Student: The target is a DUF86 domain-containing protein from bacteria, and the binder is a nanobody, with residues numbered straight along each chain shown.
Target sequence: MYNRKWKFRVDHILQSIQNIQDYTKSMTFNAFENDRKTVDAVVRNFLIIGEAVKFIPVNVQNRYKDIPWEVMRGMRNVLVHDYDRVKEEVLWETIQLEIQPLIPLLKKILDETDD
Starting nanobody: QVQLVESGGGSVQPGESLRLSCQASGRTDRIFRMAWYRQAPGKQRELVARILRTGDPDYGDSAWGRFTISRDNTRNTVYLQMTSLNVEDTAVYYCNGEALKAPYSSDVYDYWGRGTQVTVSS
Every structure and effect here comes out of a prediction model, and no experiment has confirmed any of it. First mutation: S106A. Ser106 sits in CDR3 and packs against the target's Arg85. Could you give me your best estimate of whether S106A strengthens, weakens or preserves binding?

Tutor: Strengthens, by this estimate, so it becomes the running best. Ala106 touches the target's Asp82 as well as Arg85, and the binder's Val108 gains contact with Lys87. Perhaps a small side chain without a hydroxyl simply packs more easily here.

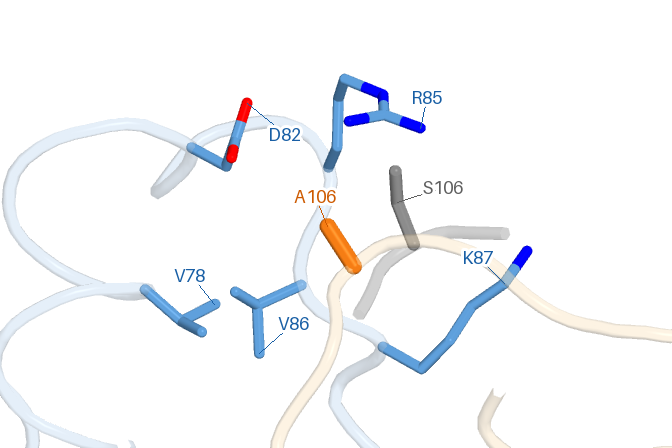
S106A in the binder, with the old side chain gray, the new one orange, and the target's Asp82, Arg85 and Lys87 in blue. Here and below, any dashes link polar atoms that lie close in one sampled model; the text follows the consensus of the predictions, so the two can differ.

Student: Next, R53Y + D56W, both in CDR2. Arg53 forms a salt bridge with the target's Glu98, packs on Glu93 and Leu97, and hydrogen-bonds to Glu93 through its backbone. Asp56 hydrogen-bonds to Trp92. Is this pair something I'd regret ordering, binding-wise?

Tutor: Very probably; predicted binding gets far worse, and the running best stays. The model no longer places the binder with confidence, so there are no new contacts to read. Tyr can't replace Arg's positive charge beside those glutamates, which may contribute, but the two mutations can't be separated.

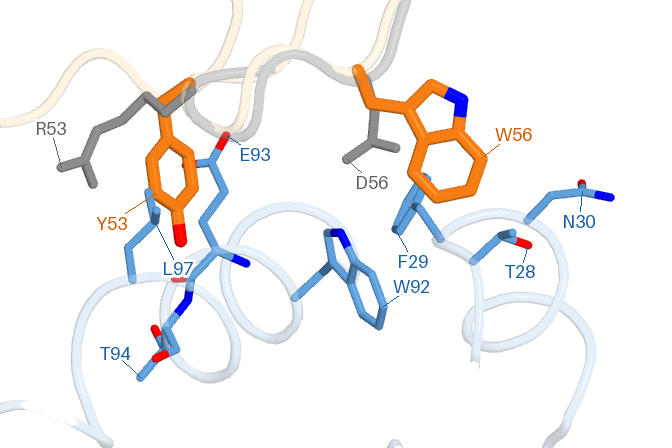
R53Y + D56W drawn on the earlier design's pose, near the target's Phe29, Trp92, Glu93 and Leu97.

Student: Back to the running best, then, with T54R + L100A. Thr54, in CDR2, packs on the target's Glu93, Gln96 and Leu97. Leu100, in CDR3, packs on Val90. If we make T54R + L100A, do we lose affinity?

Tutor: Yes, predicted affinity falls a long way, and the design is dropped. Again no trustworthy placement emerges. Arg is much bulkier than Thr, and Ala offers Val90 less greasy surface than Leu; either change could be the cause, or both.

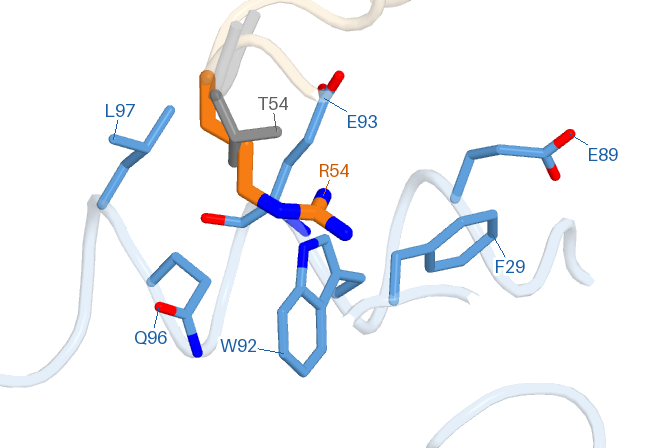
T54R drawn on the earlier design's pose, near the target's Trp92, Glu93, Gln96 and Leu97.

Student: Now L52I alone, in CDR2. Leu52 packs on the target's Phe29 and Glu89. Strengthens, weakens or preserves binding, at your best estimate?

Tutor: Preserves it, by this estimate, so the running best keeps Leu52. Ile52 touches the same two residues. Elsewhere Thr54 gains Trp92, while Val108 loses Lys87. Leu and Ile are similar in size and greasiness, which probably explains the small effect.

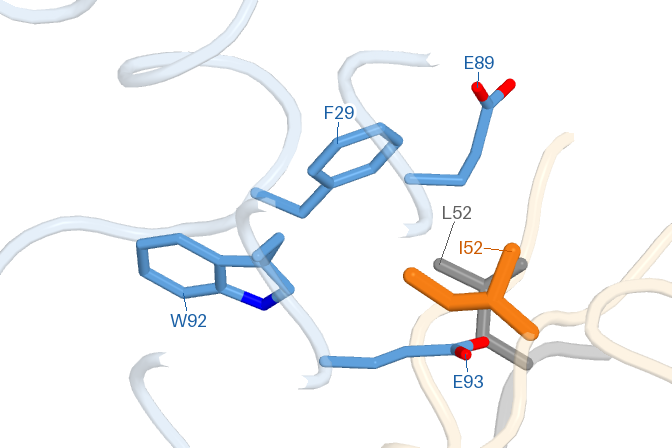
L52I in the binder, beside the target's Phe29, Glu89, Trp92 and Glu93.

Student: F32Y, in CDR1. Phe32 packs on the target's Lys87, Glu89 and Val90. Would I regret ordering it?

Tutor: Not really; predicted binding is about unchanged, and the running best stays as it was. Tyr32 keeps all three contacts. It also keeps the aromatic ring, likely the part that matters.

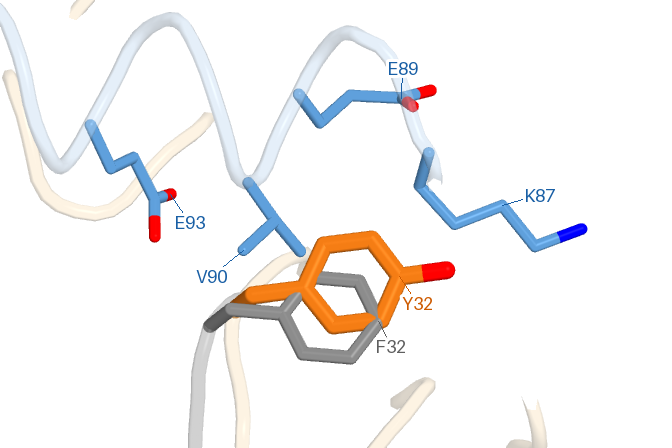
F32Y in the binder, beside the target's Lys87, Glu89 and Val90.

Student: Here's a bigger set: R53I + D56M + S105M + A106L. Arg53 and Asp56 make the contacts I described before. In CDR3, Ser105 only grazes the target's Val78, and Ala106 packs on Asp82 and Arg85. Do we lose affinity?

Tutor: Yes, a large predicted loss, so the running best stands. The model finds no pose it can rely on. The set removes both charges in CDR2 and adds bulk in CDR3, and nothing here tells us which mutation does the damage.

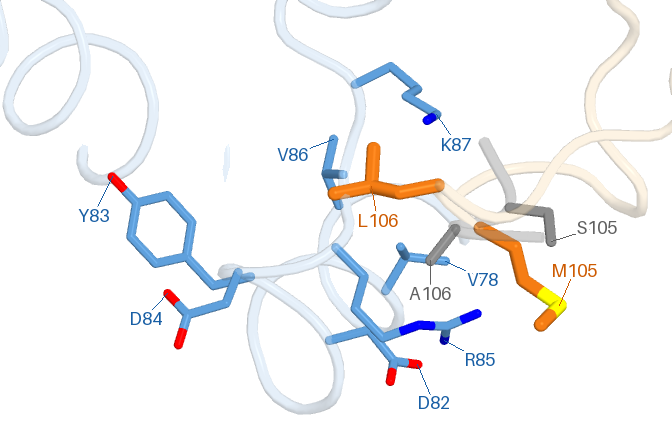
S105M + A106L drawn on the earlier design's pose, near the target's Val78, Asp82, Arg85 and Lys87.

Student: T54Y by itself, then. Thr54 still packs on the target's Glu93, Gln96 and Leu97. What's your best estimate of its effect on binding?

Tutor: It weakens binding badly, by this estimate, and isn't carried forward. The binder's placement becomes uncertain. This time the mutation stands alone, so the likely reading is that a large aromatic side chain doesn't fit where Thr does.

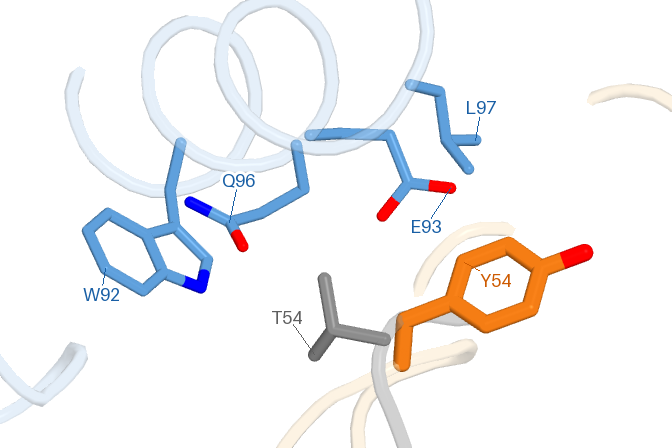
T54Y in the binder, beside the target's Trp92, Glu93, Gln96 and Leu97.

Student: Y104E, in CDR3. Tyr104 packs on the target's Val71, Met75, Val90 and Thr94, and hydrogen-bonds to Thr94. Is that one I'd regret, binding-wise?

Tutor: Probably; predicted binding gets worse, and the running best is unchanged. Glu104 packs on Gly74 but sits close to Glu70, another negative charge. Ala106 loses Asp82 and Val108 loses Lys87. Trading a ring for a charge likely suits this mostly greasy patch poorly.

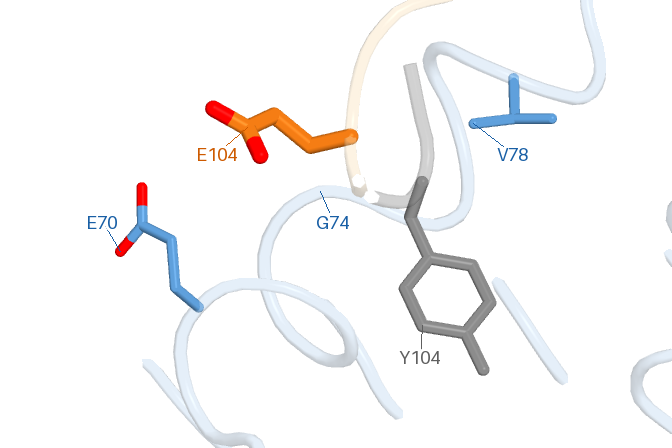
Y104E in the binder, with the target's Glu70, Gly74 and Val78.

Student: L52I returns, now with a partner: L52I + P57A. Leu52 packs on the target's Phe29 and Glu89, while Pro57, also in CDR2, has no steady contact. If we make both, do we lose affinity?

Tutor: No, we gain some, as predicted, and this is the new running best. Ile52 now touches Glu93 as well as Phe29 and Glu89, and Thr54 gains Trp92, though Tyr104 loses its packing on Thr94. Ala57 still has no steady contact. L52I alone changed little, but whether P57A or the combination helps, the contacts don't say.

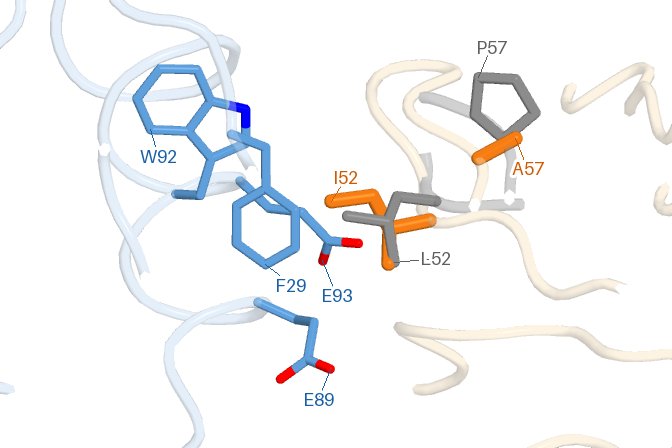
L52I + P57A in the binder, with the target's Phe29, Glu89, Trp92 and Glu93.

Student: Starting from that, I52F. Ile52 packs on the target's Phe29, Glu89 and Glu93. Does it strengthen, weaken or preserve binding?

Tutor: Weakens, by this estimate, and by a lot; Ile52 stays in the running best. No confident placement survives. Leu and Ile are both tolerated here, so the larger, flat ring of Phe is probably too much for the space.

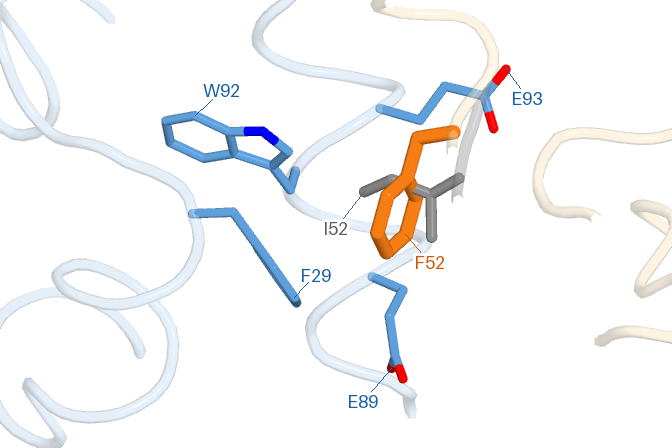
I52F in the binder, beside the target's Phe29, Glu89, Trp92 and Glu93.

Student: R33F, in CDR1. Arg33 forms a salt bridge with the target's Glu89. Would I regret ordering it?

Tutor: Very likely; predicted binding is far worse, and Arg33 remains. The model can't settle the complex. Phe has no charge to pair with Glu89, which is the likely reason.

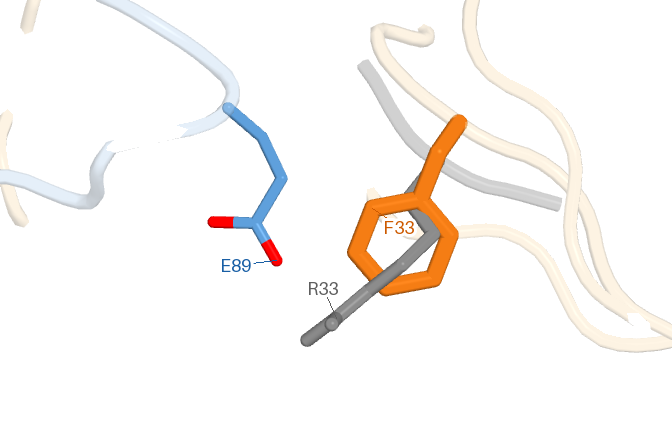
R33F in the binder, beside the target's Glu89.

Student: Four at once: F32V + R53S + D56N + L100I. Phe32 packs on the target's Lys87, Glu89 and Val90. Arg53 now bridges to both Glu93 and Glu98, besides its packing and backbone hydrogen bond. Asp56 packs on Phe29 and hydrogen-bonds to Trp92, and Leu100 packs on Val90. Do we lose affinity?

Tutor: Yes, the predicted drop is large, and the running best holds. There is no dependable pose to inspect. Losing the aromatic ring at 32 and the positive charge at 53 could both hurt, but the blame can't be divided.

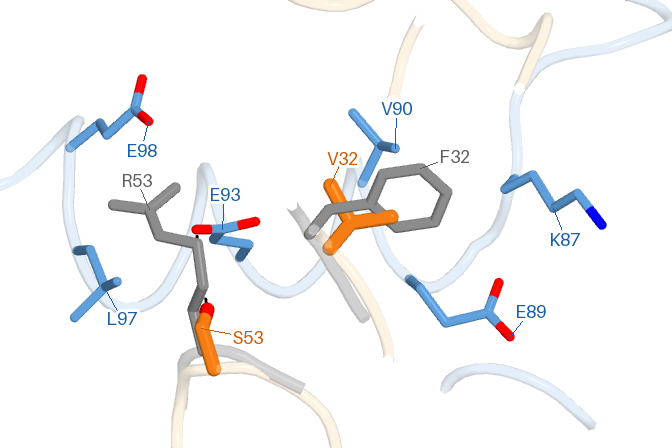
F32V + R53S in the binder, near the target's Lys87, Glu89, Val90, Glu93 and Glu98.

Student: D58H + L100M + Y104M + D107Y. Asp58, in CDR2, has no steady contact. In CDR3, Leu100 packs on the target's Val90, Tyr104 on Val78, and Asp107 forms a salt bridge with Arg85. What's your best estimate?

Tutor: Weakens, by this estimate, so we keep the running best. Met100 still packs on Val90, and Met104 on Met75 and Val90. Tyr107 packs on Asp82 and Arg85 and hydrogen-bonds to Asp82, but the salt bridge is gone. His58 touches nothing steadily. The lost charge pair may matter, though four changes are tangled together.

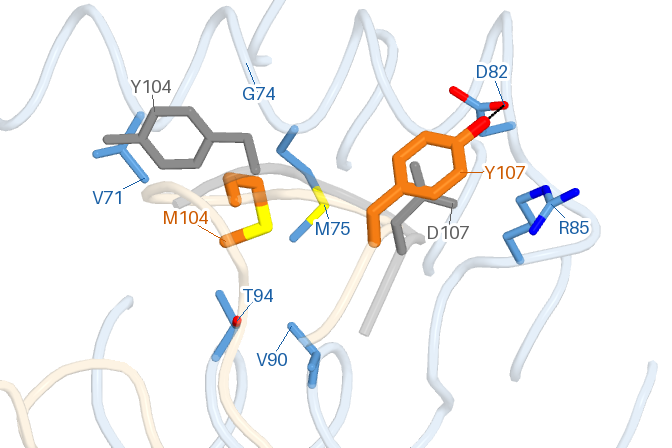
Y104M + D107Y in the binder, with the target's Met75, Asp82, Arg85 and Val90.

Student: F32Y + R53H. Phe32 and Arg53 make the same contacts as in the last set that changed them. Regrettable, binding-wise?

Tutor: Very probably; predicted binding is far worse, and neither mutation is kept. The pose is lost. F32Y alone was nearly neutral in an earlier background, so suspicion falls on R53H. His carries a weaker positive charge than Arg, a plausible reason beside two glutamates.

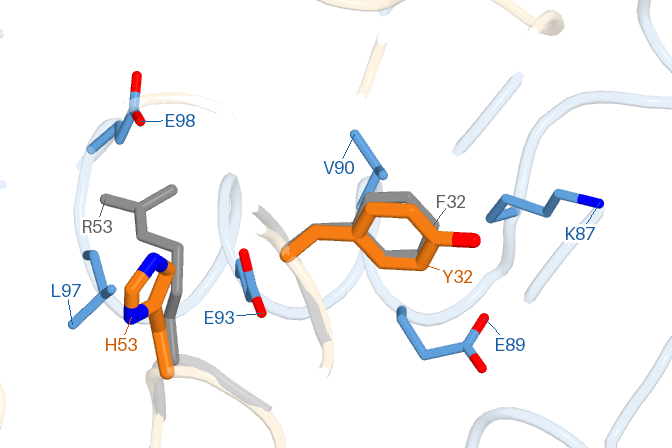
F32Y + R53H in the binder, near the target's Lys87, Glu89, Val90, Glu93 and Glu98.

Student: D56K. Asp56 packs on the target's Phe29 and hydrogen-bonds to Trp92. If we make it, do we lose affinity?

Tutor: Yes, predicted affinity falls sharply, and Asp56 stays. The model offers no firm placement. Lys is longer and reverses the charge, so it probably can't stand in for Asp beside Trp92.

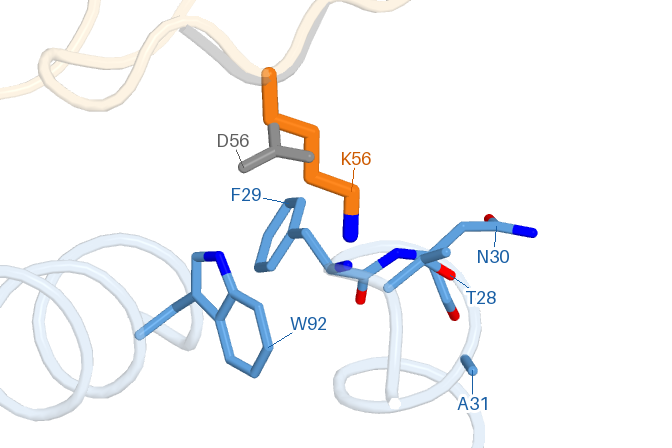
D56K drawn on the earlier design's pose, near the target's Phe29, Asn30 and Trp92.

Student: R30G + F32Y + A102E + Y109E. Only Phe32 has steady contacts, with the target's Lys87, Glu89 and Val90. Arg30 is in CDR1, and Ala102 and Tyr109 are in CDR3. Strengthens, weakens or preserves?

Tutor: Strengthens, by this estimate, and all four enter the running best. Tyr32 keeps Phe32's contacts, and the other three positions still touch nothing steadily. Elsewhere, Pro103 gains Val71, and Tyr104 gains Phe46 and a hydrogen bond to Thr94. The contacts don't show how the mutations bring that about, or which one matters.

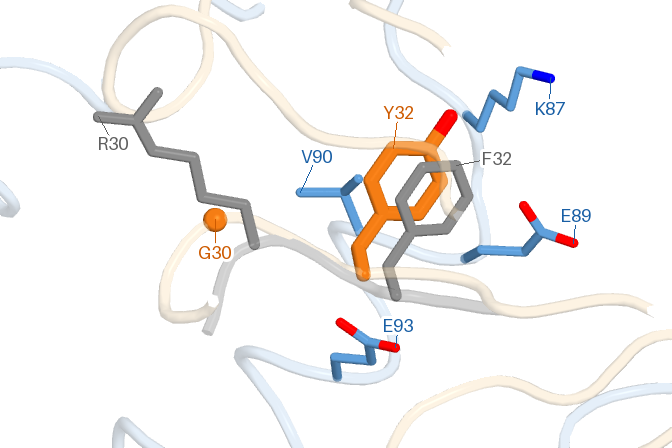
R30G + F32Y in the binder, with the target's Lys87, Glu89, Val90 and Glu93.

Student: T54A, on the new running best. Thr54 packs on the target's Trp92, Glu93, Gln96 and Leu97. Would I regret it?

Tutor: Very likely; predicted binding gets far worse, and Thr54 stays. Ala54 keeps Glu93 and Gln96 but loses Trp92 and Leu97. Ile52 also loses Phe29, and Tyr104 loses Val78. Ala is probably too small to fill the spot.

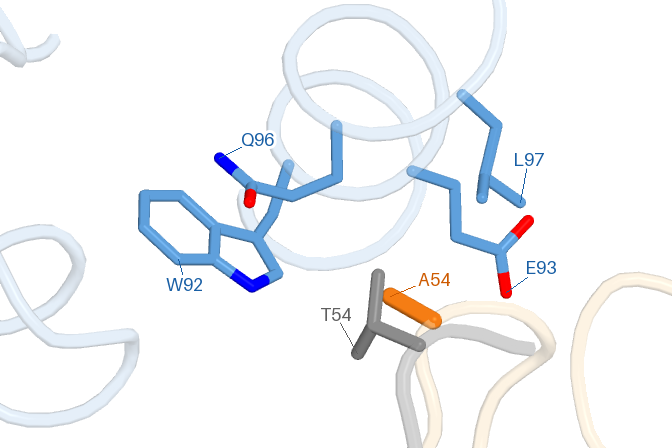
T54A in the binder, beside the target's Trp92, Glu93, Gln96 and Leu97.

Student: Y104N + D107E. Tyr104 packs on the target's Phe46, Val71, Gly74, Met75, Val78, Val90 and Thr94, with a hydrogen bond to Thr94. Asp107 now just brushes Arg85. Do we lose affinity?

Tutor: Yes, predicted affinity falls, and the running best is kept. Asn104 packs only on Gly74, with a backbone hydrogen bond to Asn77. Glu107 has no steady contact, Leu100 loses Val90, and Pro103 loses Val71. A small polar side chain likely can't cover the greasy surface Tyr104 did, though D107E came along too.

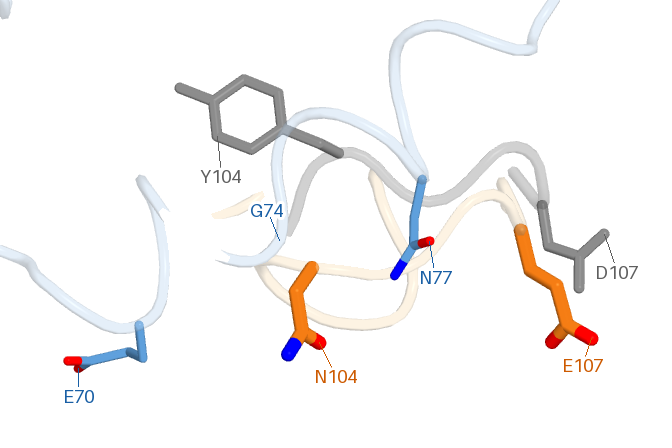
Y104N + D107E in the binder, with the target's Glu70, Gly74 and Asn77.

Student: L100Q. Leu100 packs on the target's Val90. What's your best estimate here?

Tutor: Weakens, by this estimate, so Leu100 stays. Gln100 still reaches Val90, and Val108 gains Lys87, but Pro103 loses Val71 and Tyr104 loses Phe46 and Gly74. A polar side chain is probably a poorer partner for Val90.

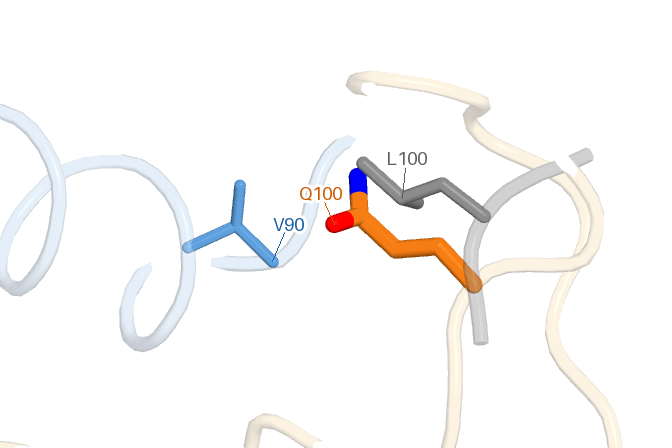
L100Q in the binder, beside the target's Val90.

Student: So which design finishes as the overall best?

Tutor: The one that took in R30G + F32Y + A102E + Y109E, on top of S106A and L52I + P57A. It is predicted to bind far better than the start, with moderate confidence in its interface.
Final nanobody: QVQLVESGGGSVQPGESLRLSCQASGRTDGIYRMAWYRQAPGKQRELVARIIRTGDADYGDSAWGRFTISRDNTRNTVYLQMTSLNVEDTAVYYCNGEALKEPYSADVEDYWGRGTQVTVSS

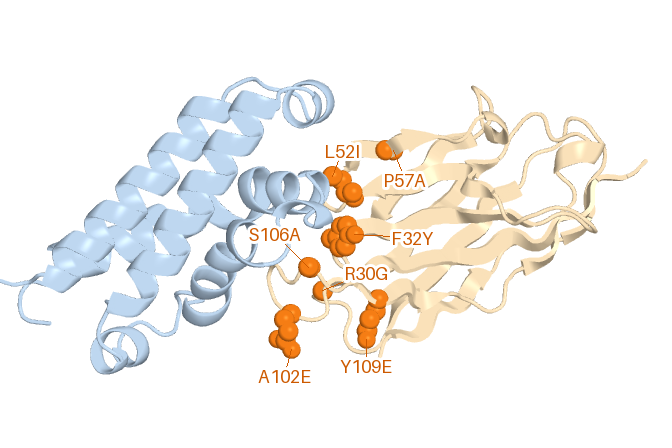
The whole final complex, with the target pale blue, the binder pale orange, and side chains that differ from the start as orange spheres.

Student: What does this target want from a binder, then?

Tutor: The predictions favor positive charge facing the target's acidic helix residues: Arg33 for Glu89, and Arg53 for Glu93 and Glu98. R33F fails alone; every replacement of Arg53 fails too, though always in company. They favor Asp at 56, beside Trp92, where Lys alone does great harm.

Position 54 wants something the size of Thr: Ala and Tyr each fail alone. Position 52 wants a branched, greasy side chain, Leu or Ile, not Phe. Position 32 accepts Phe or Tyr against Lys87, Glu89 and Val90.

In CDR3, Tyr104 suits the greasy patch around Val71, Met75 and Val78. Glu there is worse alone, and Met and Asn sit in sets that do worse. Leu100 suits Val90 better than Gln does. Ala works well at 106, while a larger Leu was tried only within a failing set.

The gains that came with mutations at 30, 57, 102 and 109 are harder to teach from, because those residues touch nothing steadily. Avoid losing the arginines, crowding or hollowing out position 54, and putting negative charge at 104 near Glu70.